Side-chain edits in a nanobody designed against a ubiquitin-like protease family domain

The target was a ubiquitin-like protease family profile domain-containing protein from Eurotiomycetidae.

Target sequence: MASHSMSREDIAKQYENYSIYVMLSSRGANPGFHWGIFIPTKTPDGHLWHATNREGGWKLDQRPSKNVPYSLSLVLAHKIGSVNNANWQTCIDTLNGIPAGPHPSPNTGETFSCRTWVKDAIIALEKNGIITLSKSIARIEETLLDAAAGYKDDVEVGGKIAKVKNSQI

Starting nanobody, numbered sequentially rather than by an antibody scheme: QWQLVESGGGLVQAGGSLRLSCTASGFTISSFIAGWYRQTAGNEREWVAFIRSKGGTVYADSVKGRFTISRDNAKNTVYLQMNSLKPEDTAVYYCATEGPLMPGQLSWGQGTPVTVSS

All structures and changes in binding were computed, and none was confirmed by measurement.

1. The first round made the edit K54R in CDR2, and predicted binding was much stronger. Lys54 had formed a salt bridge with target Asp153 but lay near the like charge of Lys152. Arg54 bridged to both Asp153 and Glu156, suggesting that its broad guanidinium group better suited this acidic pair. The pose also shifted: binder Tyr37, Asp61 and Glu98 gained hydrogen bonds to target Arg8, Ser5 and Ser71, respectively, while CDR3 lost some packing. This variant became the working design.

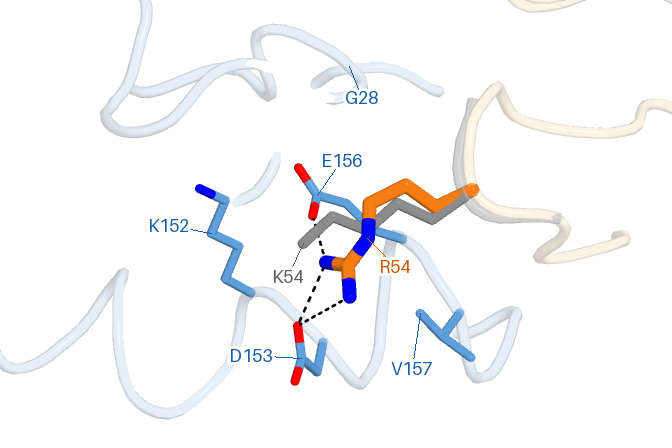
K54R, with the old side chain gray, the new one orange, and target residues including Lys152, Asp153 and Glu156 blue. Only one of the repeated predictions is pictured each time, with dashes for its possible hydrogen bonds; the description keeps to bonds found in a majority of the models.

2. R52N, also in CDR2, scored far below the working design. Arg52 had hydrogen-bonded to the backbone of target Leu72, Val155 and Lys160. Asparagine was probably too short to span these sites, although the variant could not be placed reliably on the target.

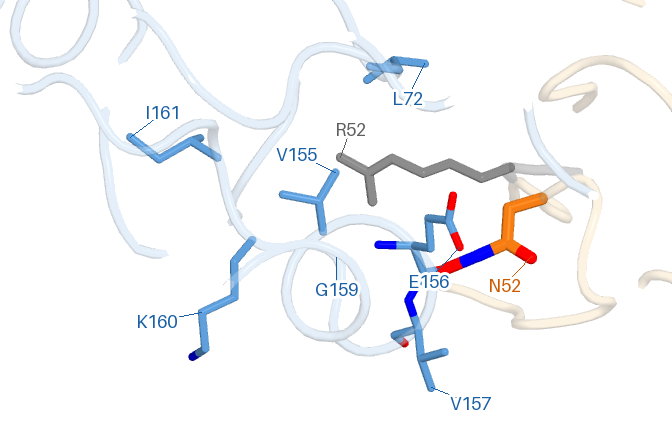
R52N, shown with target Leu72, Val155 and Lys160.

3. The CDR2 edit R54Y was predicted to be strongly deleterious. No dependable binding geometry emerged, but uncharged tyrosine could not have reproduced the salt bridges to target Asp153 and Glu156.

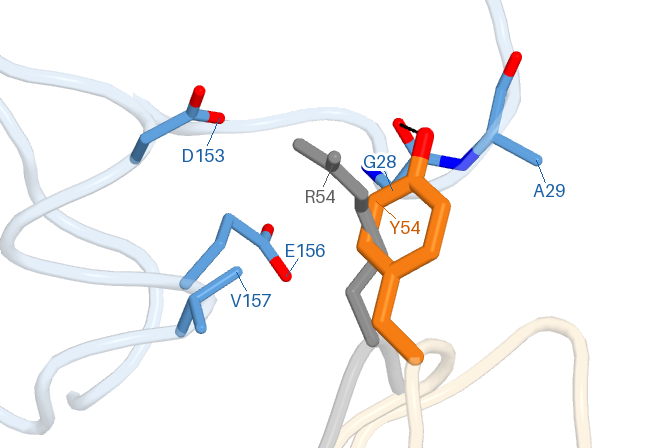
R54Y beside target Asp153, Glu156 and Val157.

4. With G104T in CDR3, computed binding went down. Gly104 had only grazed target Asn67, Val68 and Ser71, and threonine found no consistent partner. Packing was gained elsewhere, but hydrogen bonds from binder Tyr37 to target Arg8 and from binder Glu98 to target Ser73 disappeared. A side chain here may have disturbed the loop.

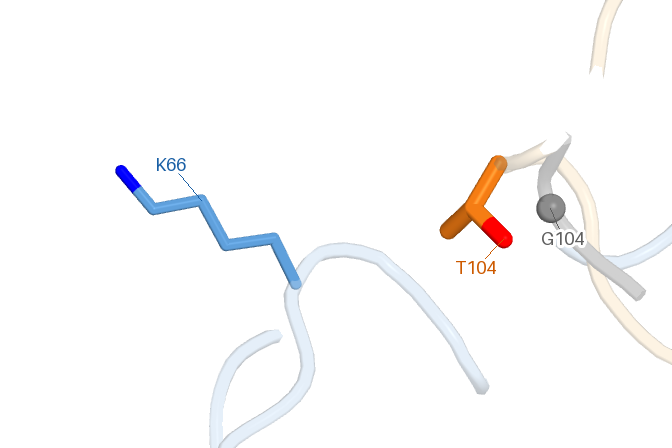
G104T near target Lys66, with the old binder laid onto the new pose.

5. V58H, in CDR2, was predicted to bind much more weakly. Histidine lay against target Gly159 as valine had, yet binder Arg52 and Tyr37 lost their hydrogen bonds to target Lys160 and Arg8, respectively. The larger ring may have unsettled the surrounding interface.

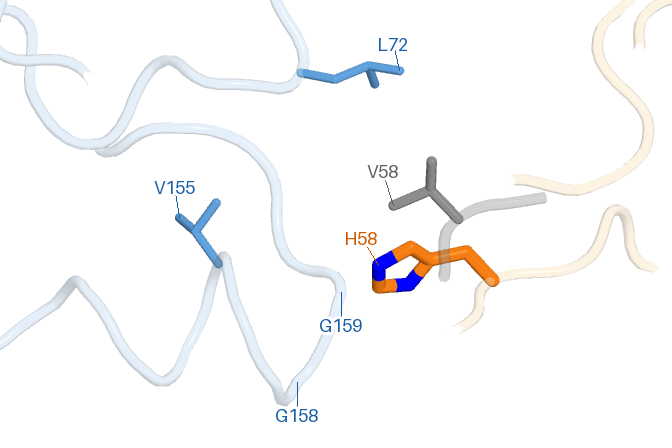
V58H with target Leu72, Val155 and Gly159.

6. The more conservative V58I also scored below the working design. Isoleucine packed against target Met6 and Leu72 instead of Gly159, and binder Asp61 lost its hydrogen bond to target Ser5. Both edits at this position suggested little room for anything larger than valine.

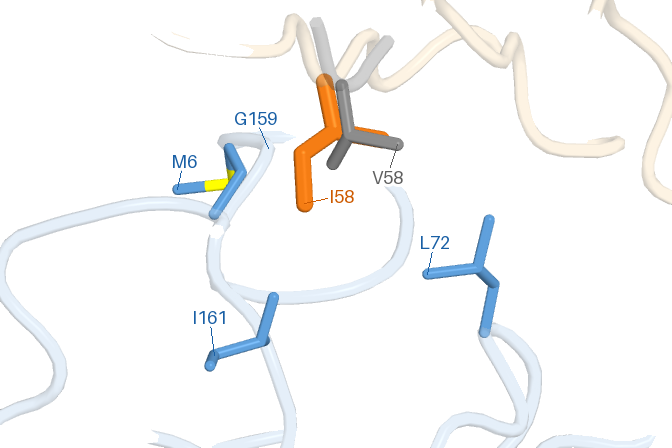
V58I among target Met6, Leu72 and Gly159.

7. Computed binding fell sharply with R54N in CDR2. As with tyrosine, the modelled complex was too uncertain to interpret. That both a small and a large neutral residue fared poorly pointed to a need for positive charge opposite target Asp153 and Glu156.

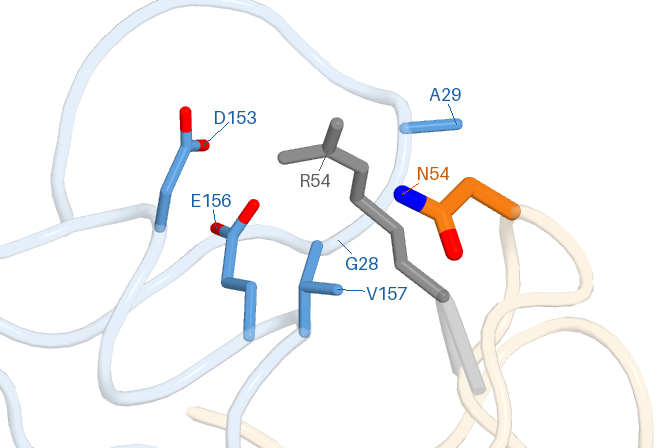
R54N, shown with target Asp153, Glu156 and Val157.

8. G56H in CDR2 made predicted binding far weaker. Gly56 had shared a main-chain hydrogen bond with target Glu156, whereas histidine rested against Val157. The pose shifted, restoring some CDR3 packing but separating binder Arg52 from target Val155 and breaking the bond from binder Tyr37 to target Arg8.

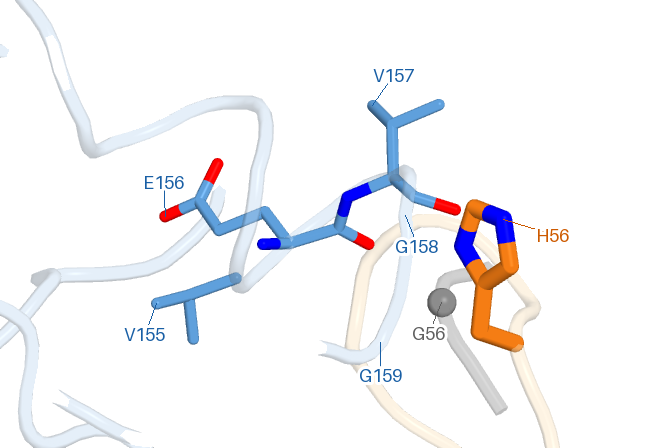
G56H beside the target segment from Val155 to Gly159.

9. The CDR3 edit G99D was predicted to be beneficial. Glycine had made no persistent contact, while aspartate formed a salt bridge with the target's own Arg54. This charge pair apparently outweighed a lost hydrogen bond between binder Glu98 and target Ser73, and G99D joined K54R in the working design.

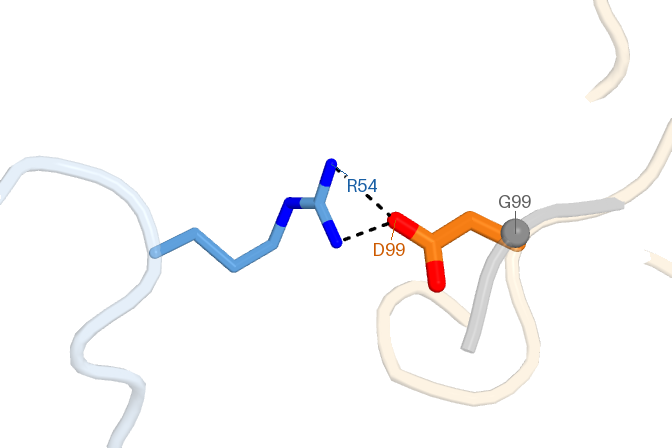
G99D with Arg54 of the target.

10. G56Y in CDR2 scored about level with the new working design. Tyrosine exchanged the main-chain bond to target Glu156 for packing on Glu156 and Val157. Binder Arg52 lost its bonds to target Val155 and Lys160, while binder Glu98 gained contacts with target Leu72 and Ser73. Gains may have offset losses, though the contacts did not clearly explain why tyrosine was tolerated when histidine had not been. Glycine was retained.

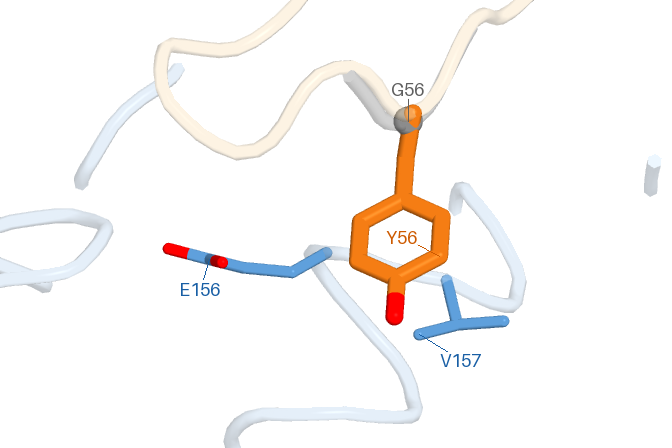
G56Y near target Glu156 and Val157, with the old binder laid onto the new pose.

11. S53Q, in CDR2, was predicted to bind more weakly. Serine and glutamine both touched target Gly28, so the contacts offered no explanation.

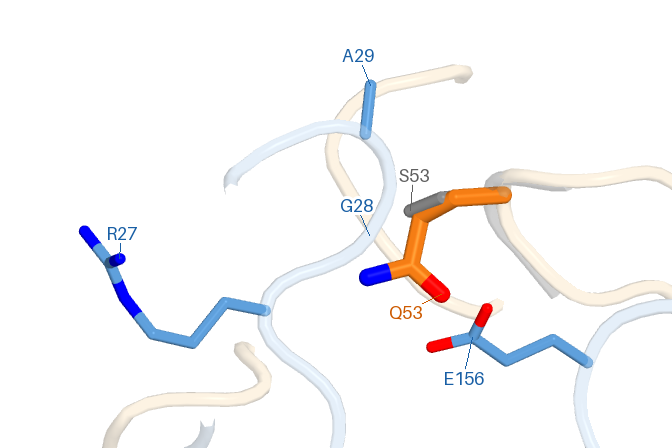
S53Q alongside target Arg27, Gly28 and Ala29.

12. With S53P at the same position, computed binding went up. Proline kept the contact with target Gly28, and binder Pro100 and Met102 gained packing on target Gly28 and His50, respectively, although binder Arg54 came near the like charge of target Lys152. Proline restricts the backbone and may have held CDR2 in a favorable shape. The edit was carried forward.

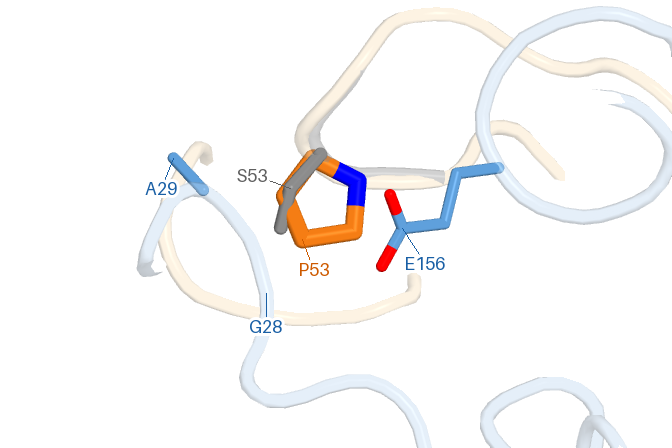
S53P with target Gly28, Ala29 and Glu156.

13. Q105L in CDR3 was predicted to be neutral. Leucine preserved glutamine's packing on target Arg63 without its hydrogen bond, and framework Trp47 moved from target Arg8 to Leu72. The hydrogen bond thus seemed dispensable, but the working design kept Gln105.

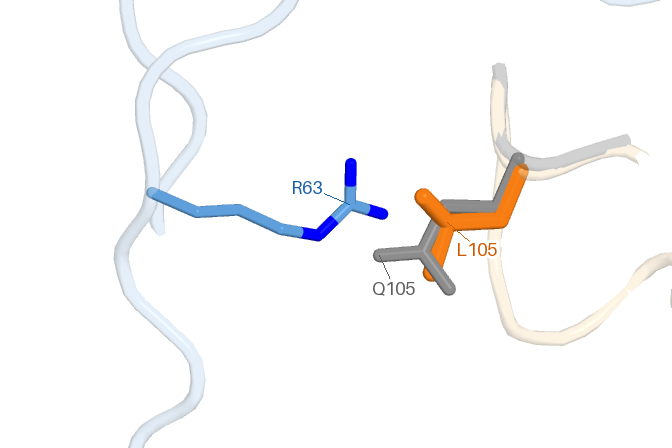
Q105L next to target Arg63.

14. Predicted binding was much weaker after R52Y in CDR2. Tyrosine still bonded to the backbone of target Leu72, but no longer to Val155 or Lys160. As the asparagine round had suggested, this site appeared to need both the reach and the multiple hydrogen-bond donors of arginine.

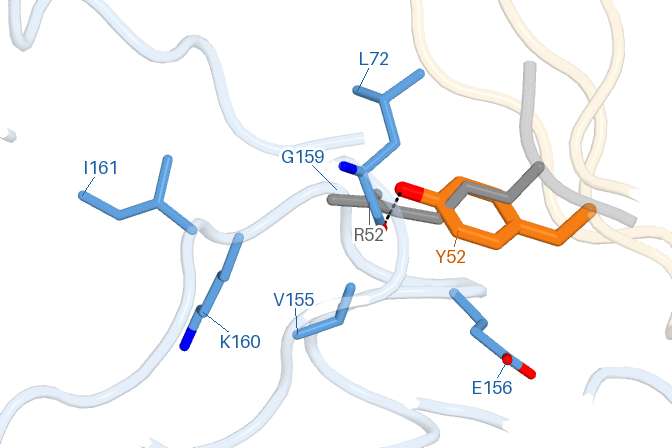
R52Y among target Leu72, Val155, Glu156 and Lys160.

15. The CDR2 edit P53L scored below the working design. Leucine still met target Gly28, but binder Pro100 lost its contact there, and binder Arg54 moved from target Ala29 to Gly28. Taken with glutamine, this implied that longer, flexible side chains fitted this target loop less well than compact ones.

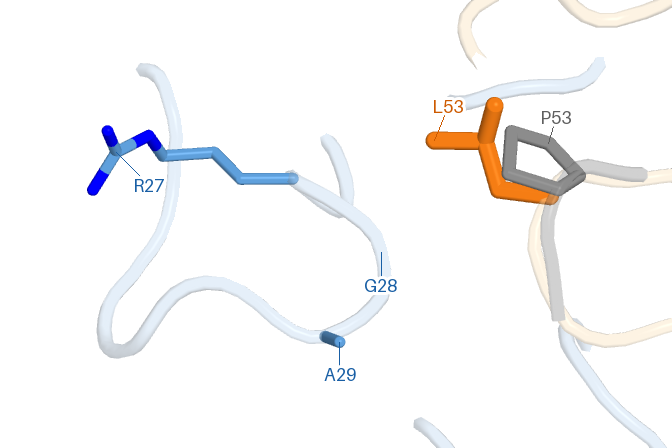
P53L beside target Arg27, Gly28 and Ala29.

16. E98H in CDR3 was predicted to be highly deleterious. Glu98 had hydrogen-bonded to target Ser71 and the backbone of Leu72, whereas histidine held no stable contact. A carboxylate on a flexible chain could probably accept bonds from this loop in a way that the imidazole ring could not.

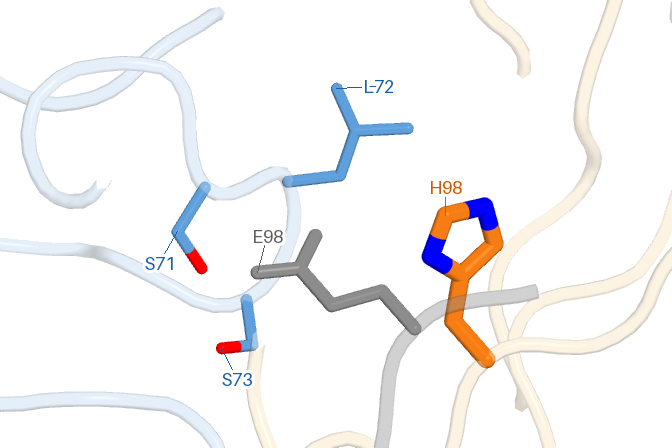
E98H with target Ser71, Leu72 and Ser73.

17. G104F in CDR3 lowered computed binding. Unlike glycine, phenylalanine packed against target Leu48, Val68, Ser71 and Leu74, and its backbone bonded to target Arg63. As with threonine, however, binder Tyr37 lost its hydrogen bond to target Arg8. The added hydrophobic contact apparently did not repay the cost of replacing glycine.

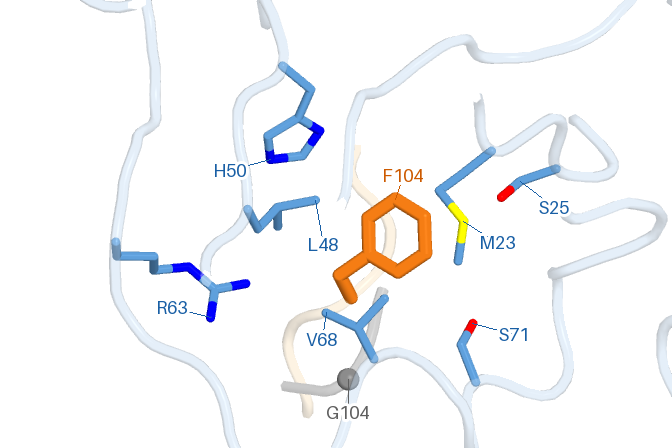
G104F among target Leu48, Arg63, Val68 and Ser71.

18. L101D, in CDR3, was predicted to bind more weakly. Leucine had lain against target Arg27, His34 and Arg54. Aspartate formed salt bridges with both arginines and a backbone hydrogen bond to His34, but packed only on Arg54. Lost nonpolar contact and the cost of stripping water from a carboxylate may have outweighed the new charge pairs.

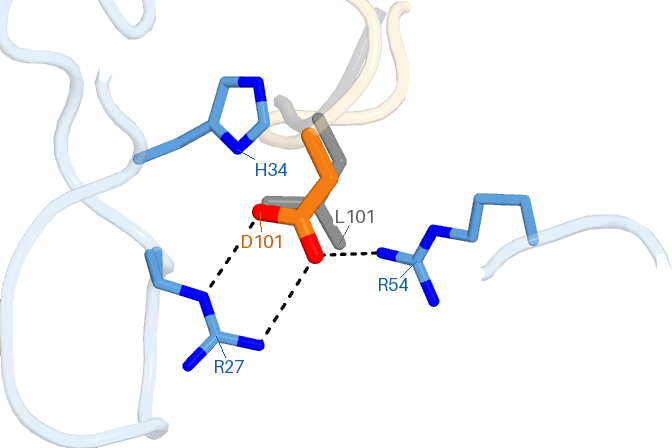
L101D with target Arg27, His34 and Arg54.

The best design overall was that of round 12, which combined K54R, G99D and S53P and was predicted to bind far more tightly than the starting nanobody, with a confidently modelled interface.

Final sequence: QWQLVESGGGLVQAGGSLRLSCTASGFTISSFIAGWYRQTAGNEREWVAFIRPRGGTVYADSVKGRFTISRDNAKNTVYLQMNSLKPEDTAVYYCATEDPLMPGQLSWGQGTPVTVSS

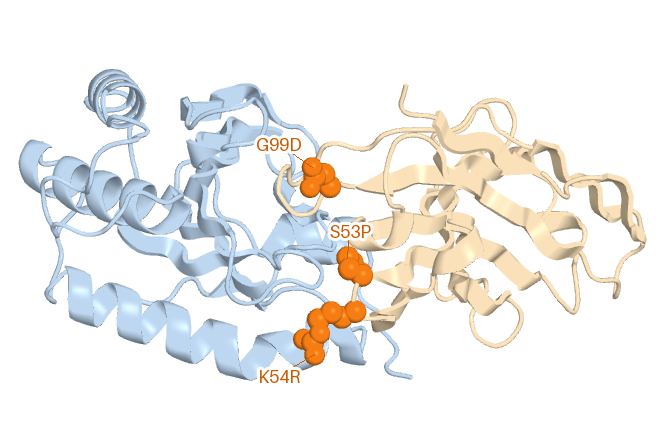
The whole final complex, with the target pale blue, the binder pale orange and the side chains that differ from the start as orange spheres.

Taken together, the predictions favored an interface carried by CDR2 and CDR3. In CDR2 they called for Arg52 to bond to the target backbone at Leu72, Val155 and Lys160, a compact proline at position 53 against target Gly28, and arginine at position 54 opposite target Asp153 and Glu156. In CDR3 they favored Glu98 as a hydrogen-bond acceptor at target Ser71 and Leu72, Asp99 paired with target Arg54, and nonpolar Leu101 against target Arg27, His34 and Arg54. Binder Ile33 and Phe50 on target Leu72, and framework Tyr37 and Trp47 on target Arg8, added modelled contacts but were never varied.

The predictions disfavored replacing either CDR2 arginine or Glu98, placing long side chains at position 53, enlarging Val58 or Gly104, and introducing histidine at position 56 or aspartate at position 101. Tyrosine at position 56 and leucine at position 105 were tolerated without predicted gain. New salt bridges or packing did not by themselves raise computed binding, and the favored edits were ones that left the hydrogen bonds of binder Arg52 in place.